Changes to an antibody Fv against TusC

The target was the sulfurtransferase complex subunit TusC from Aliikangiella: MTNEQITTCIIIKSPPFSAIDGKEGIDLALVCAAFDQQVNLIFVEQGIFHLIKSQDSNCIDDKLHDKQLNAIEFYDIDKIYVESESLEKFHLTEKHLLSHVDCLPSSDIKTLCHSANQTVIF

The starting Fv, with heavy (HC) and light (LC) chains each numbered sequentially, was: VH: QVQLVQSGAEVKKPGSSVKVSCKASGDSIDRYIFSWVRQAPGQGLEWMGGIFALLNLRNYAPKFQDTVTITADKSTNTVYMEMRSLRSEDTAVYYCASRPYGLFSLEFFVPWGQGTLVTVSS VL: QSALTQPASVSGSPGQSITISCTGTSSDVGIYQFVSWYQQHPGKAPKLMIFDDDERPSGVSNRFSGSKSGNTASLTISGLQVEDEADYYCSSFDRKTKTWVFGGGTKLTVL

Computed backbone of the complex, before any changes:
Amino acid sequence: MTNEQITTCIIIKSPPFSAIDGKEGIDLALVCAAFDQQVNLIFVEQGIFHLIKSQDSNCIDDKLHDKQLNAIEFYDIDKIYVESESLEKFHLTEKHLLSHVDCLPSSDIKTLCHSANQTVIF
Amino acid sequence: QVQLVQSGAEVKKPGSSVKVSCKASGDSIDRYIFSWVRQAPGQGLEWMGGIFALLNLRNYAPKFQDTVTITADKSTNTVYMEMRSLRSEDTAVYYCASRPYGLFSLEFFVPWGQGTLVTVSS
Amino acid sequence: QSALTQPASVSGSPGQSITISCTGTSSDVGIYQFVSWYQQHPGKAPKLMIFDDDERPSGVSNRFSGSKSGNTASLTISGLQVEDEADYYCSSFDRKTKTWVFGGGTKLTVL
């Protein structure tokens, strides 16, 4: 018997530069994907800074940050979302982010999490 | 830092089953991915399967999927591996090994249990 | 039955450098840094020597280093010592099967 198939929304609110909670959330998503589970990885508020390319950031440990971003691709996490309102709040656009993310309004993120089996916030 | 202590050696008859325990101390098993790895006499290491106790996720190498069950008991902080329908070629040392989940937790990387010899003979 | 290929044996003299290779497919050994290396002396549990392709845990000698190029990871031991004589295993995640795998192992003999 294999794992029960569930969909988990993992919301990353914590920034990469002042706490480890956001990085732990990304690591949880990687583990879930490695165990072949469906994951929606969602970045809101200051969590969006996890998705900024290393050459565009002055405050992030570029080596560890790059390893986490490369791991996302290796484990085939393809459902990665950024809250549009959070981008606007911090004066960012899709051009500042990694190329494998979809921008969604907050209302669509709420719908996505409502349809999932569980939501965890970091 | 987590330490792993396994149950003692076992002698089993073909067709029977064995359940090996791996008791963790120093940290909760919920923070780790556990793997079971076996090594037949004079042979290499063979990954059998793993468990992420936090979300009750398991995976198995295809060879072991029908005969091995990996479980976790948070109340005793212990991970188990049960192998059914034992054959003489299942004679091996069985190791549990752990790692913190995620790619960034490097200071506490991968303690191994001491190993449990399971001998299957008629 | 290993998806990661290692040479069966390598040898070297004290003071020399040796390299052990670990070659796989793009699904288990690729451009990402997930290969780990384990040392195992007879009768003992394996010991982690290298993780994330090239990182060394605390307490492991800097004579041990890891690298990866394409689908081949390498463990290099410089300043070879008699106590380095052991079996060495690479390990990685196979993303095609969603399982962890070990290489077949390499016996290092120090002559």
């Amino acid at each position: 018997m294999t794992n029960e198939q569930i969909t988990t929304c993992i919301i990353i609110k914590s920034p990469p530069f002042s706490a480890i909670d956001g990085k732990e959330g990304i690591d949880l998503a990687l583990v879930c994907a490695a165990f072949d589970q469906q994951v929606n990885l969602i970045f809101v508020e200051q969590g969006i800074f996890h998705l900024i390319k290393s050459q565009d950031s002055n405050c992030i440990d570029d080596k560890l940050h790059d390893k986490q971003l490369n791991a996302i691709e290796f484990y085939d996490i393809d459902k990665i979302y950024v809250e549009s309102e959070s981008l606007e709040k911090f004066h960012l656009t899709e051009k500042h982010l990694l190329s494998h993310v979809d921008c969604l309004p907050s209302s669509d993120i709420k719908t996505l999490c409502h349809s999932a089996n569980q939501t965890v916030i970091f | 830092q987590v330490q792993l202590v396994q149950s003692g050696a076992e002698v089993k008859k073909p067709g029977s089953s064995v359940k090996v325990s791996c008791k963790a101390s120093g940290d909760s098993i919920d923070r780790y991915i556990f793997s079971w790895v076996r090594q037949a006499p004079g042979q290499g290491l063979e990954w059998m399967g793993g468990i992420f106790a936090l979300l009750n996720l398991r995976n198995y190498a295809p060879k072991f999927q029908d005969t091995v069950t990996i479980t976790a008991d948070k109340s005793t902080n212990t991970v188990y591996m049960e192998m059914r329908s034992l054959r003489s070629e299942d004679t091996a040392v069985y190791y549990c090994a752990s790692r913190p989940y995620g790619l960034f937790s490097l200071e506490f990387f991968v303690p191994w249990g001491q190993g449990t010899l399971v001998t299957v003979s008629s | 039955q290993s998806a990661l290929t290692q040479p069966a044996s390598v040898s070297g003299s004290p003071g020399q450098s040796i390299t052990i290779s670990c070659t796989g497919t793009s699904s288990d050994v690729g451009i990402y840094q997930f290969v780990s290396w384990y040392q195992q002396h007879p009768g003992k549990a394996p010991k982690l020597m290298i993780f994330d392709d090239d990182e060394r845990p605390s307490g492991v000698s800097n004579r041990f280093s890891g690298s990866k190029s394409g689908n081949t990871a390498s463990l290099t031991i410089s300043g070879l010592q008699v106590e380095d004589e052991a079996d060495y295993y690479c390990s990685s995640f196979d993303r095609k099967t969603k399982t962890w795998v070990f290489g077949g192992g390499t016996k290092l003999t120090v002559l």

All structures and outcomes here were predicted rather than measured, and real binding may differ.

The first trial combined HC L57F with LC I31A. HC L57, in CDR-H2, lay against target N3, F35 and Q37, while LC I31, in CDR-L1, had no steady contact. Predicted affinity rose, and this became the working design. The phenylalanine traded target N3 for I6 and C32, the alanine grazed target F74, and HC R58 lost its backbone hydrogen bond to target N3. The ring probably filled a hydrophobic patch better, though neither change was tested alone.

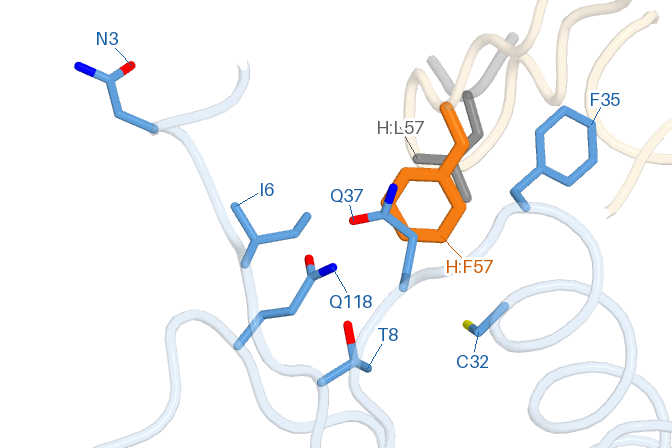
HC L57F near target I6, C32, F35 and Q37, with the old side chain gray, the new one orange and target residues blue. These views use one predicted model apiece and draw its polar contacts as dashes; the description keeps to bonds found in a majority of the models.

Trial 2 made HC F57R, replacing the ring that touched target I6, C32, F35 and Q37. The variant was predicted to bind far worse and was dropped. The arginine could not be placed with confidence, so a poor match between its charge and this largely nonpolar patch is only an inference.

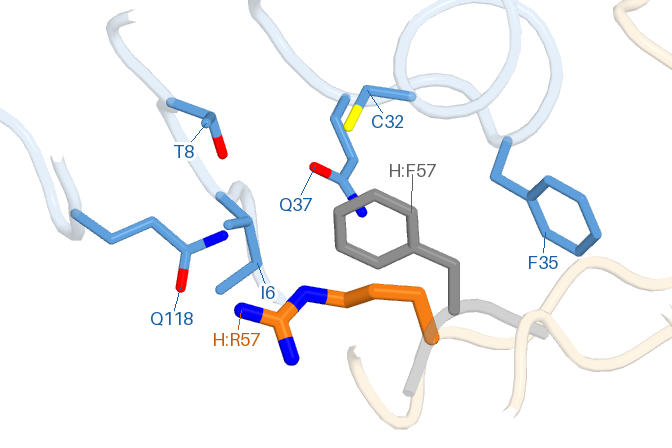
HC F57R with target I6, C32, F35 and Q37.

Trial 3 paired HC I33V with LC Y32F. The CDR-H1 isoleucine touched target V31 and F35; the CDR-L1 tyrosine met target A71, F74 and Y75 and hydrogen-bonded to the K67 backbone. The modelled interaction got stronger, and both changes were kept. The valine held the same partners, while the phenylalanine, lacking that hydrogen bond, settled against target K67, N70, A71 and F74. A plain ring may have suited this helix better, but the valine could also have contributed.

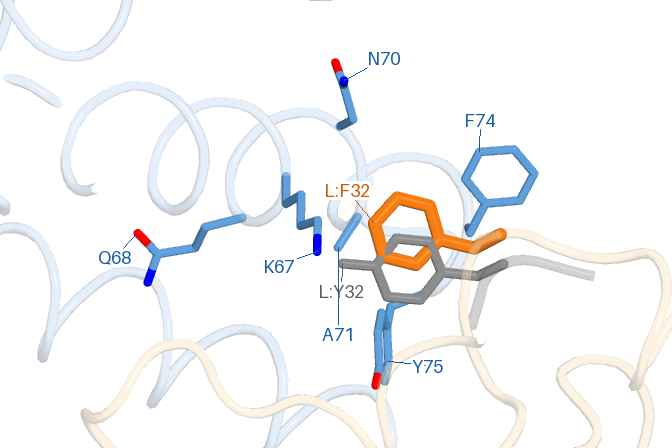
LC Y32F beside target K67, N70, A71, F74 and Y75.

In trial 4 came LC F32H and LC K98L. The phenylalanine rested on target K67, N70, A71 and F74. The CDR-L3 lysine touched target D36, hydrogen-bonded to the Y75 backbone and formed a salt bridge with D76. Predicted affinity fell sharply, and the working design stood. Histidine stayed on the helix and hydrogen-bonded to the target K67 backbone, but leucine kept only target D36. Losing the charge and making the ring more polar may both have hurt, despite new polar contacts elsewhere.

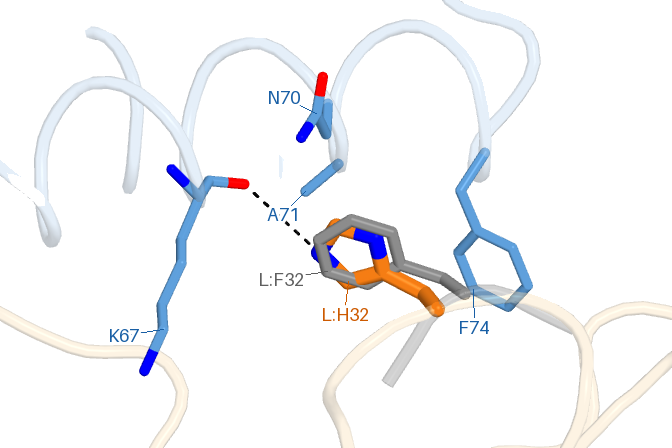
LC F32H with target K67, N70, A71 and F74.

Trial 5 altered CDR-H3 with HC Y101F and HC E107A. The tyrosine had touched target L28, and the glutamate had hydrogen-bonded to target Y75. The pair was computed to be unfavorable and was set aside. The phenylalanine lay against target D27 and V31 instead, and the alanine found no steady partner. Either the shifted ring or the missing hydrogen bond could have been responsible.

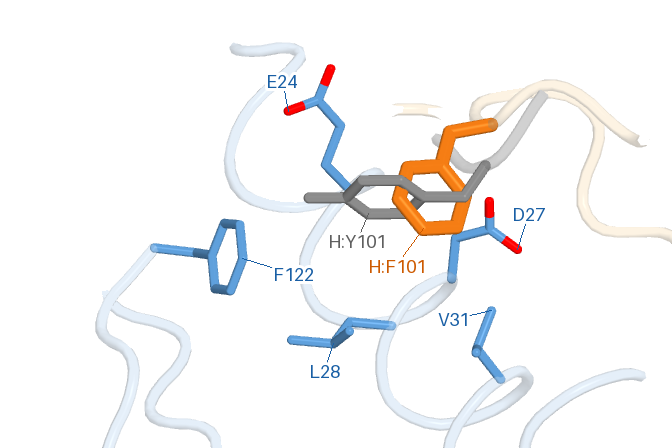
HC Y101F near target D27, L28 and V31.

Trial 6 introduced LC F34M and LC R95Q. The CDR-L1 phenylalanine leaned on target Y75; the CDR-L3 arginine lay along target F74, hydrogen-bonded to its backbone and made a salt bridge with D76. The modelled interaction got weaker, so neither was retained. Methionine only brushed target Y75. Glutamine preserved the target F74 contacts but offered D76 a neutral hydrogen bond, and LC K98 lost its salt bridge there too. Poorer charge pairing and the missing ring were both plausible causes.

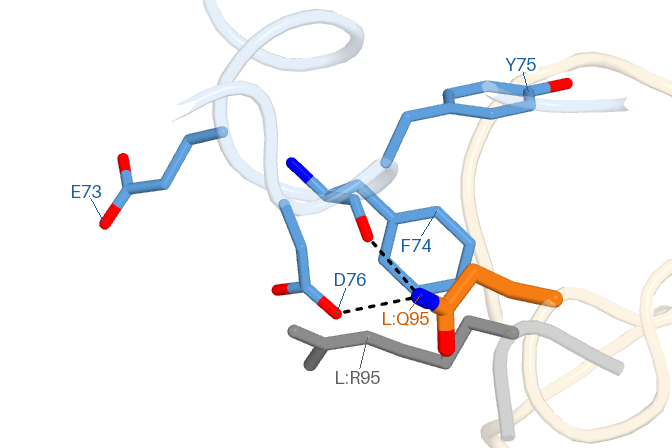
LC R95Q with target E73, F74, Y75 and D76.

Trial 7 tested LC R95K alone, at the arginine that engaged target F74 and D76. Predicted affinity fell, and the arginine stayed. Lysine kept the backbone hydrogen bond and salt bridge but no longer lay along target F74. LC K98 also lost its bridge to target D76, and LC F32 its contact with target K67. Charge alone seemed insufficient, perhaps because arginine's flat guanidinium group also fits against an aromatic ring.

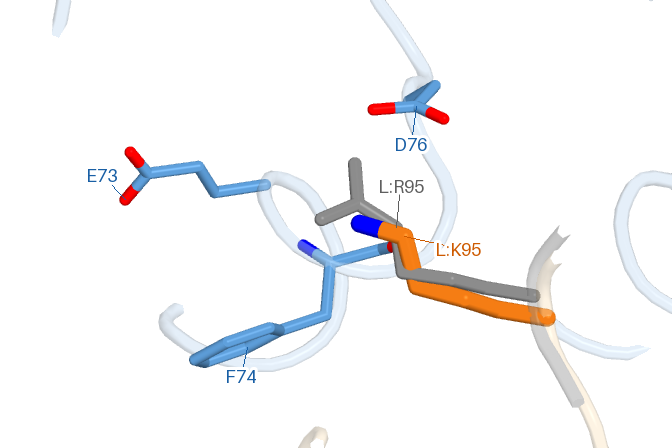
LC R95K beside target E73, F74 and D76.

Trial 8 joined HC F52M, in CDR-H2, with LC Q33W, in CDR-L1. The phenylalanine covered target L28, V31 and F35, and the glutamine touched target K67. This design was predicted to bind worse and was discarded. Both new residues kept the same partners, so the contacts did not explain the result.

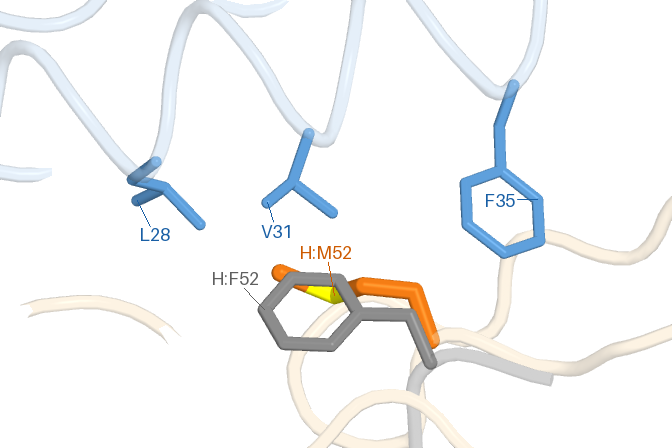
HC F52M with target L28, V31 and F35.

Trial 9 made LC F32L and LC F34S, replacing the ring on target K67, N70, A71 and F74 and the ring on target Y75. These changes were computed to be unfavorable and were not adopted. Leucine retained only target N70, and serine had no steady contact. LC A31 gained contact with target F74, but LC R95 lost its hydrogen bond to that residue. The smaller side chains probably covered this helix less well.

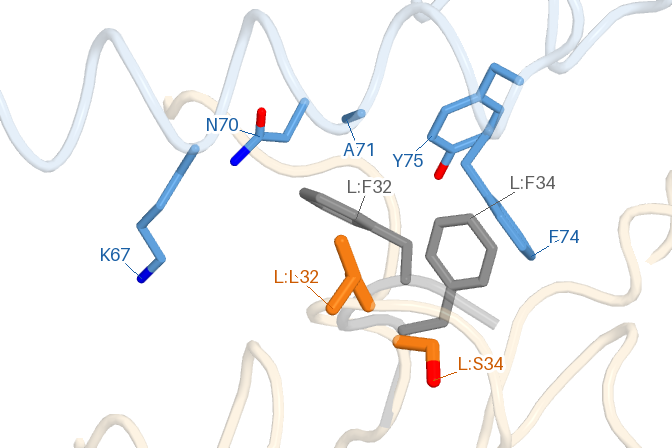
LC F32L and LC F34S near target K67, N70, A71, F74 and Y75.

Trial 10 was HC G102S, at a CDR-H3 glycine whose backbone hydrogen-bonded to target D27. The variant was predicted to bind better and became the working design. Serine touched target E24 and D27 and hydrogen-bonded to the latter. Nearby, HC F104 reached target I20 and H65, and HC S105 gained a hydrogen bond to target E24. A small hydroxyl side chain suits acidic neighbors and may have seated the whole loop more closely.

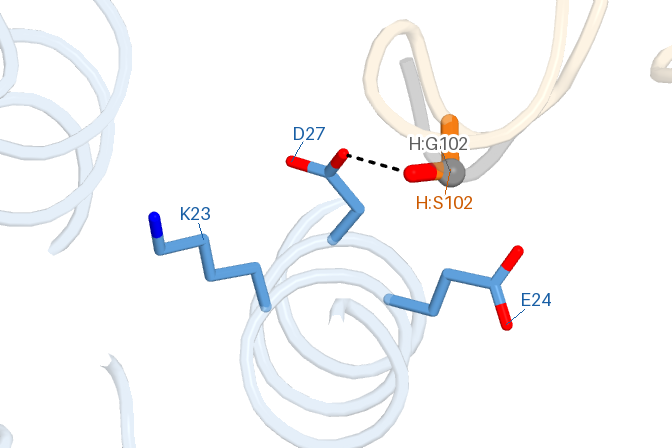
HC G102S with target K23, E24 and D27.

Trial 11 combined HC Y101E and HC F104D. The tyrosine lay on target D27 and L28, and the phenylalanine sat among target I20, K23, L64, H65 and Q68. The modelled interaction got much weaker, and both rings were retained. Glutamate hydrogen-bonded to the target L28 backbone, aspartate scarcely reached target K23, and HC S102 and HC S105 lost contacts. The likely cost was lost hydrophobic burial, together with added negative charge near target E24 and D27.

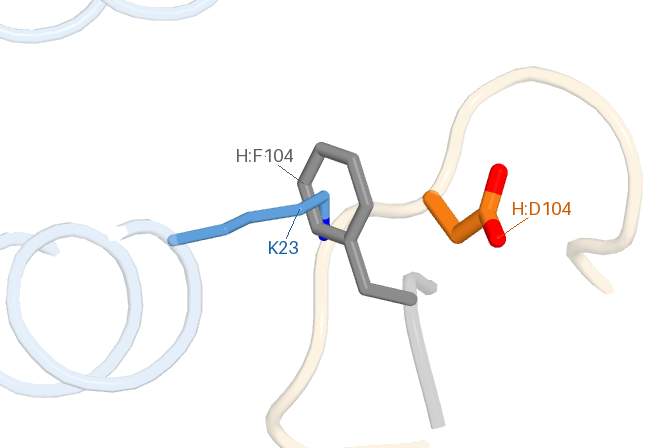
HC F104D beside target K23, with the old binder overlaid on the new pose.

In trial 12, HC G50W accompanied LC K98L. The CDR-H2 glycine just grazed target F35, while the lysine touched target D36 and paired with D76. Predicted affinity fell, leaving the working design unchanged. Tryptophan met target A34 and F35, and HC Y101 gained target E24, but HC V33 and HC S102 lost contacts, and leucine again lacked the salt bridge. Crowding by the indole, the lost charge or both may have outweighed the gains.

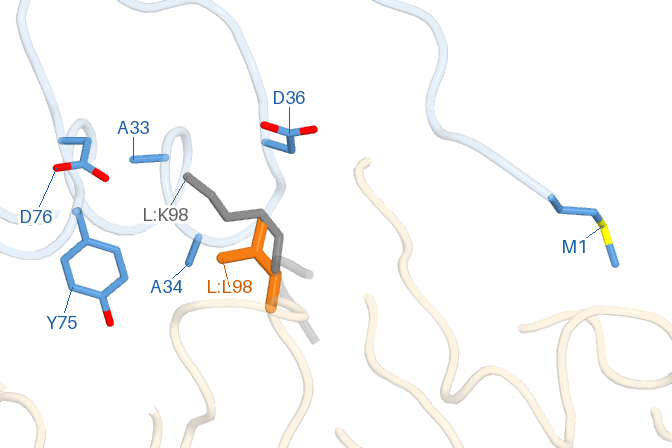
LC K98L near target D36, Y75 and D76.

Trial 13 made HC L106S at a CDR-H3 position with no steady target contact. Predicted affinity was about the same, and the change was not carried forward. Serine likewise found no partner, which suggested that this side chain mattered little. Elsewhere the loop gave up contacts with target D27 and gained others with target E24 and L30.

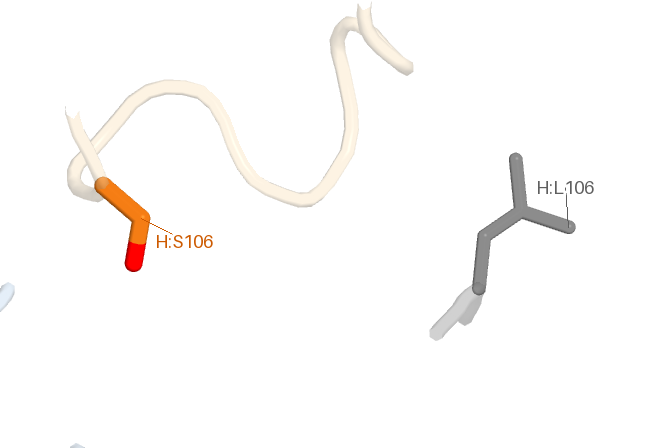
HC L106S, with the old binder overlaid on the new pose and no target residue near enough to draw.

Trial 14 tried HC F52Q, replacing the ring over target L28, V31 and F35. It was computed to be strongly unfavorable and was rejected. Glutamine lost target L28, and HC S102 came away from target E24 and D27, although HC R31 gained a salt bridge to target E24. A polar amide probably suited this hydrophobic face poorly. The earlier methionine result was also consistent with a need for a ring, though that change had not been tested alone.

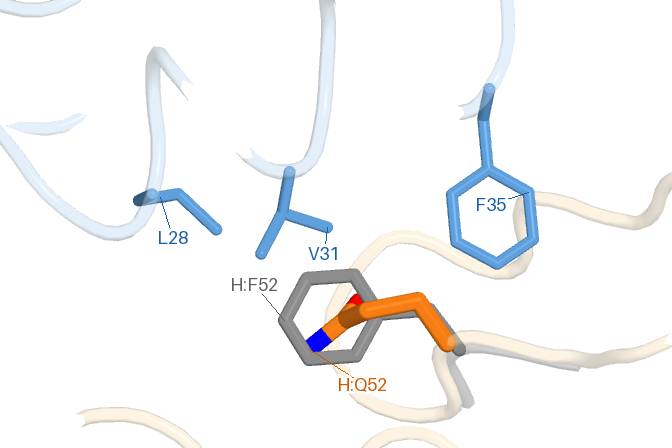
HC F52Q with target L28, V31 and F35.

The best design was the one from trial 10, carrying HC I33V, HC L57F, HC G102S, LC I31A and LC Y32F. It was predicted to bind far better than the start, with a confidently modelled interface.

Its sequence was: VH: QVQLVQSGAEVKKPGSSVKVSCKASGDSIDRYVFSWVRQAPGQGLEWMGGIFALLNFRNYAPKFQDTVTITADKSTNTVYMEMRSLRSEDTAVYYCASRPYSLFSLEFFVPWGQGTLVTVSS VL: QSALTQPASVSGSPGQSITISCTGTSSDVGAFQFVSWYQQHPGKAPKLMIFDDDERPSGVSNRFSGSKSGNTASLTISGLQVEDEADYYCSSFDRKTKTWVFGGGTKLTVL

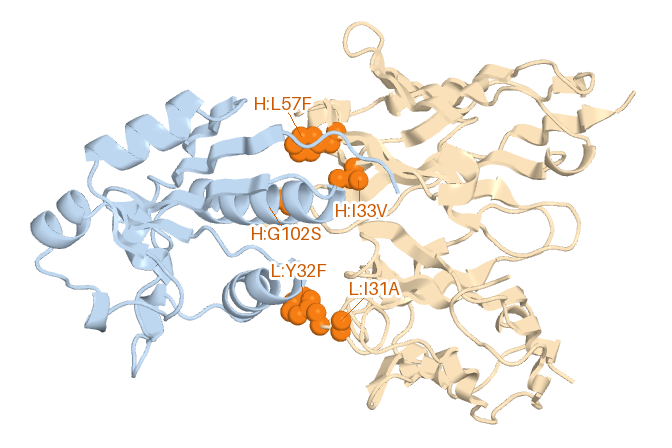
The whole final complex, with the target pale blue, the binder pale orange and side chains that differ from the start as orange spheres.

Overall, the predictions favored aromatic cover of the target's hydrophobic surfaces, although many positions were tested only in pairs. HC F52 and HC F57, with HC V33 alongside, covered the patch around target V31 and F35. HC Y101 lay on target L28, HC F104 reached target I20 and L64, and LC F32 and LC F34 lined the target helix from K67 to Y75.

Among polar contacts, the predictions favored a small hydrogen-bonding serine at HC 102 beside target E24 and D27, and positive charge near target D76, from arginine at LC 95 and probably lysine at LC 98. They argued against polar or smaller replacements for the interface rings, acidic residues at HC 101 and HC 104, and giving up the salt bridges to target D76.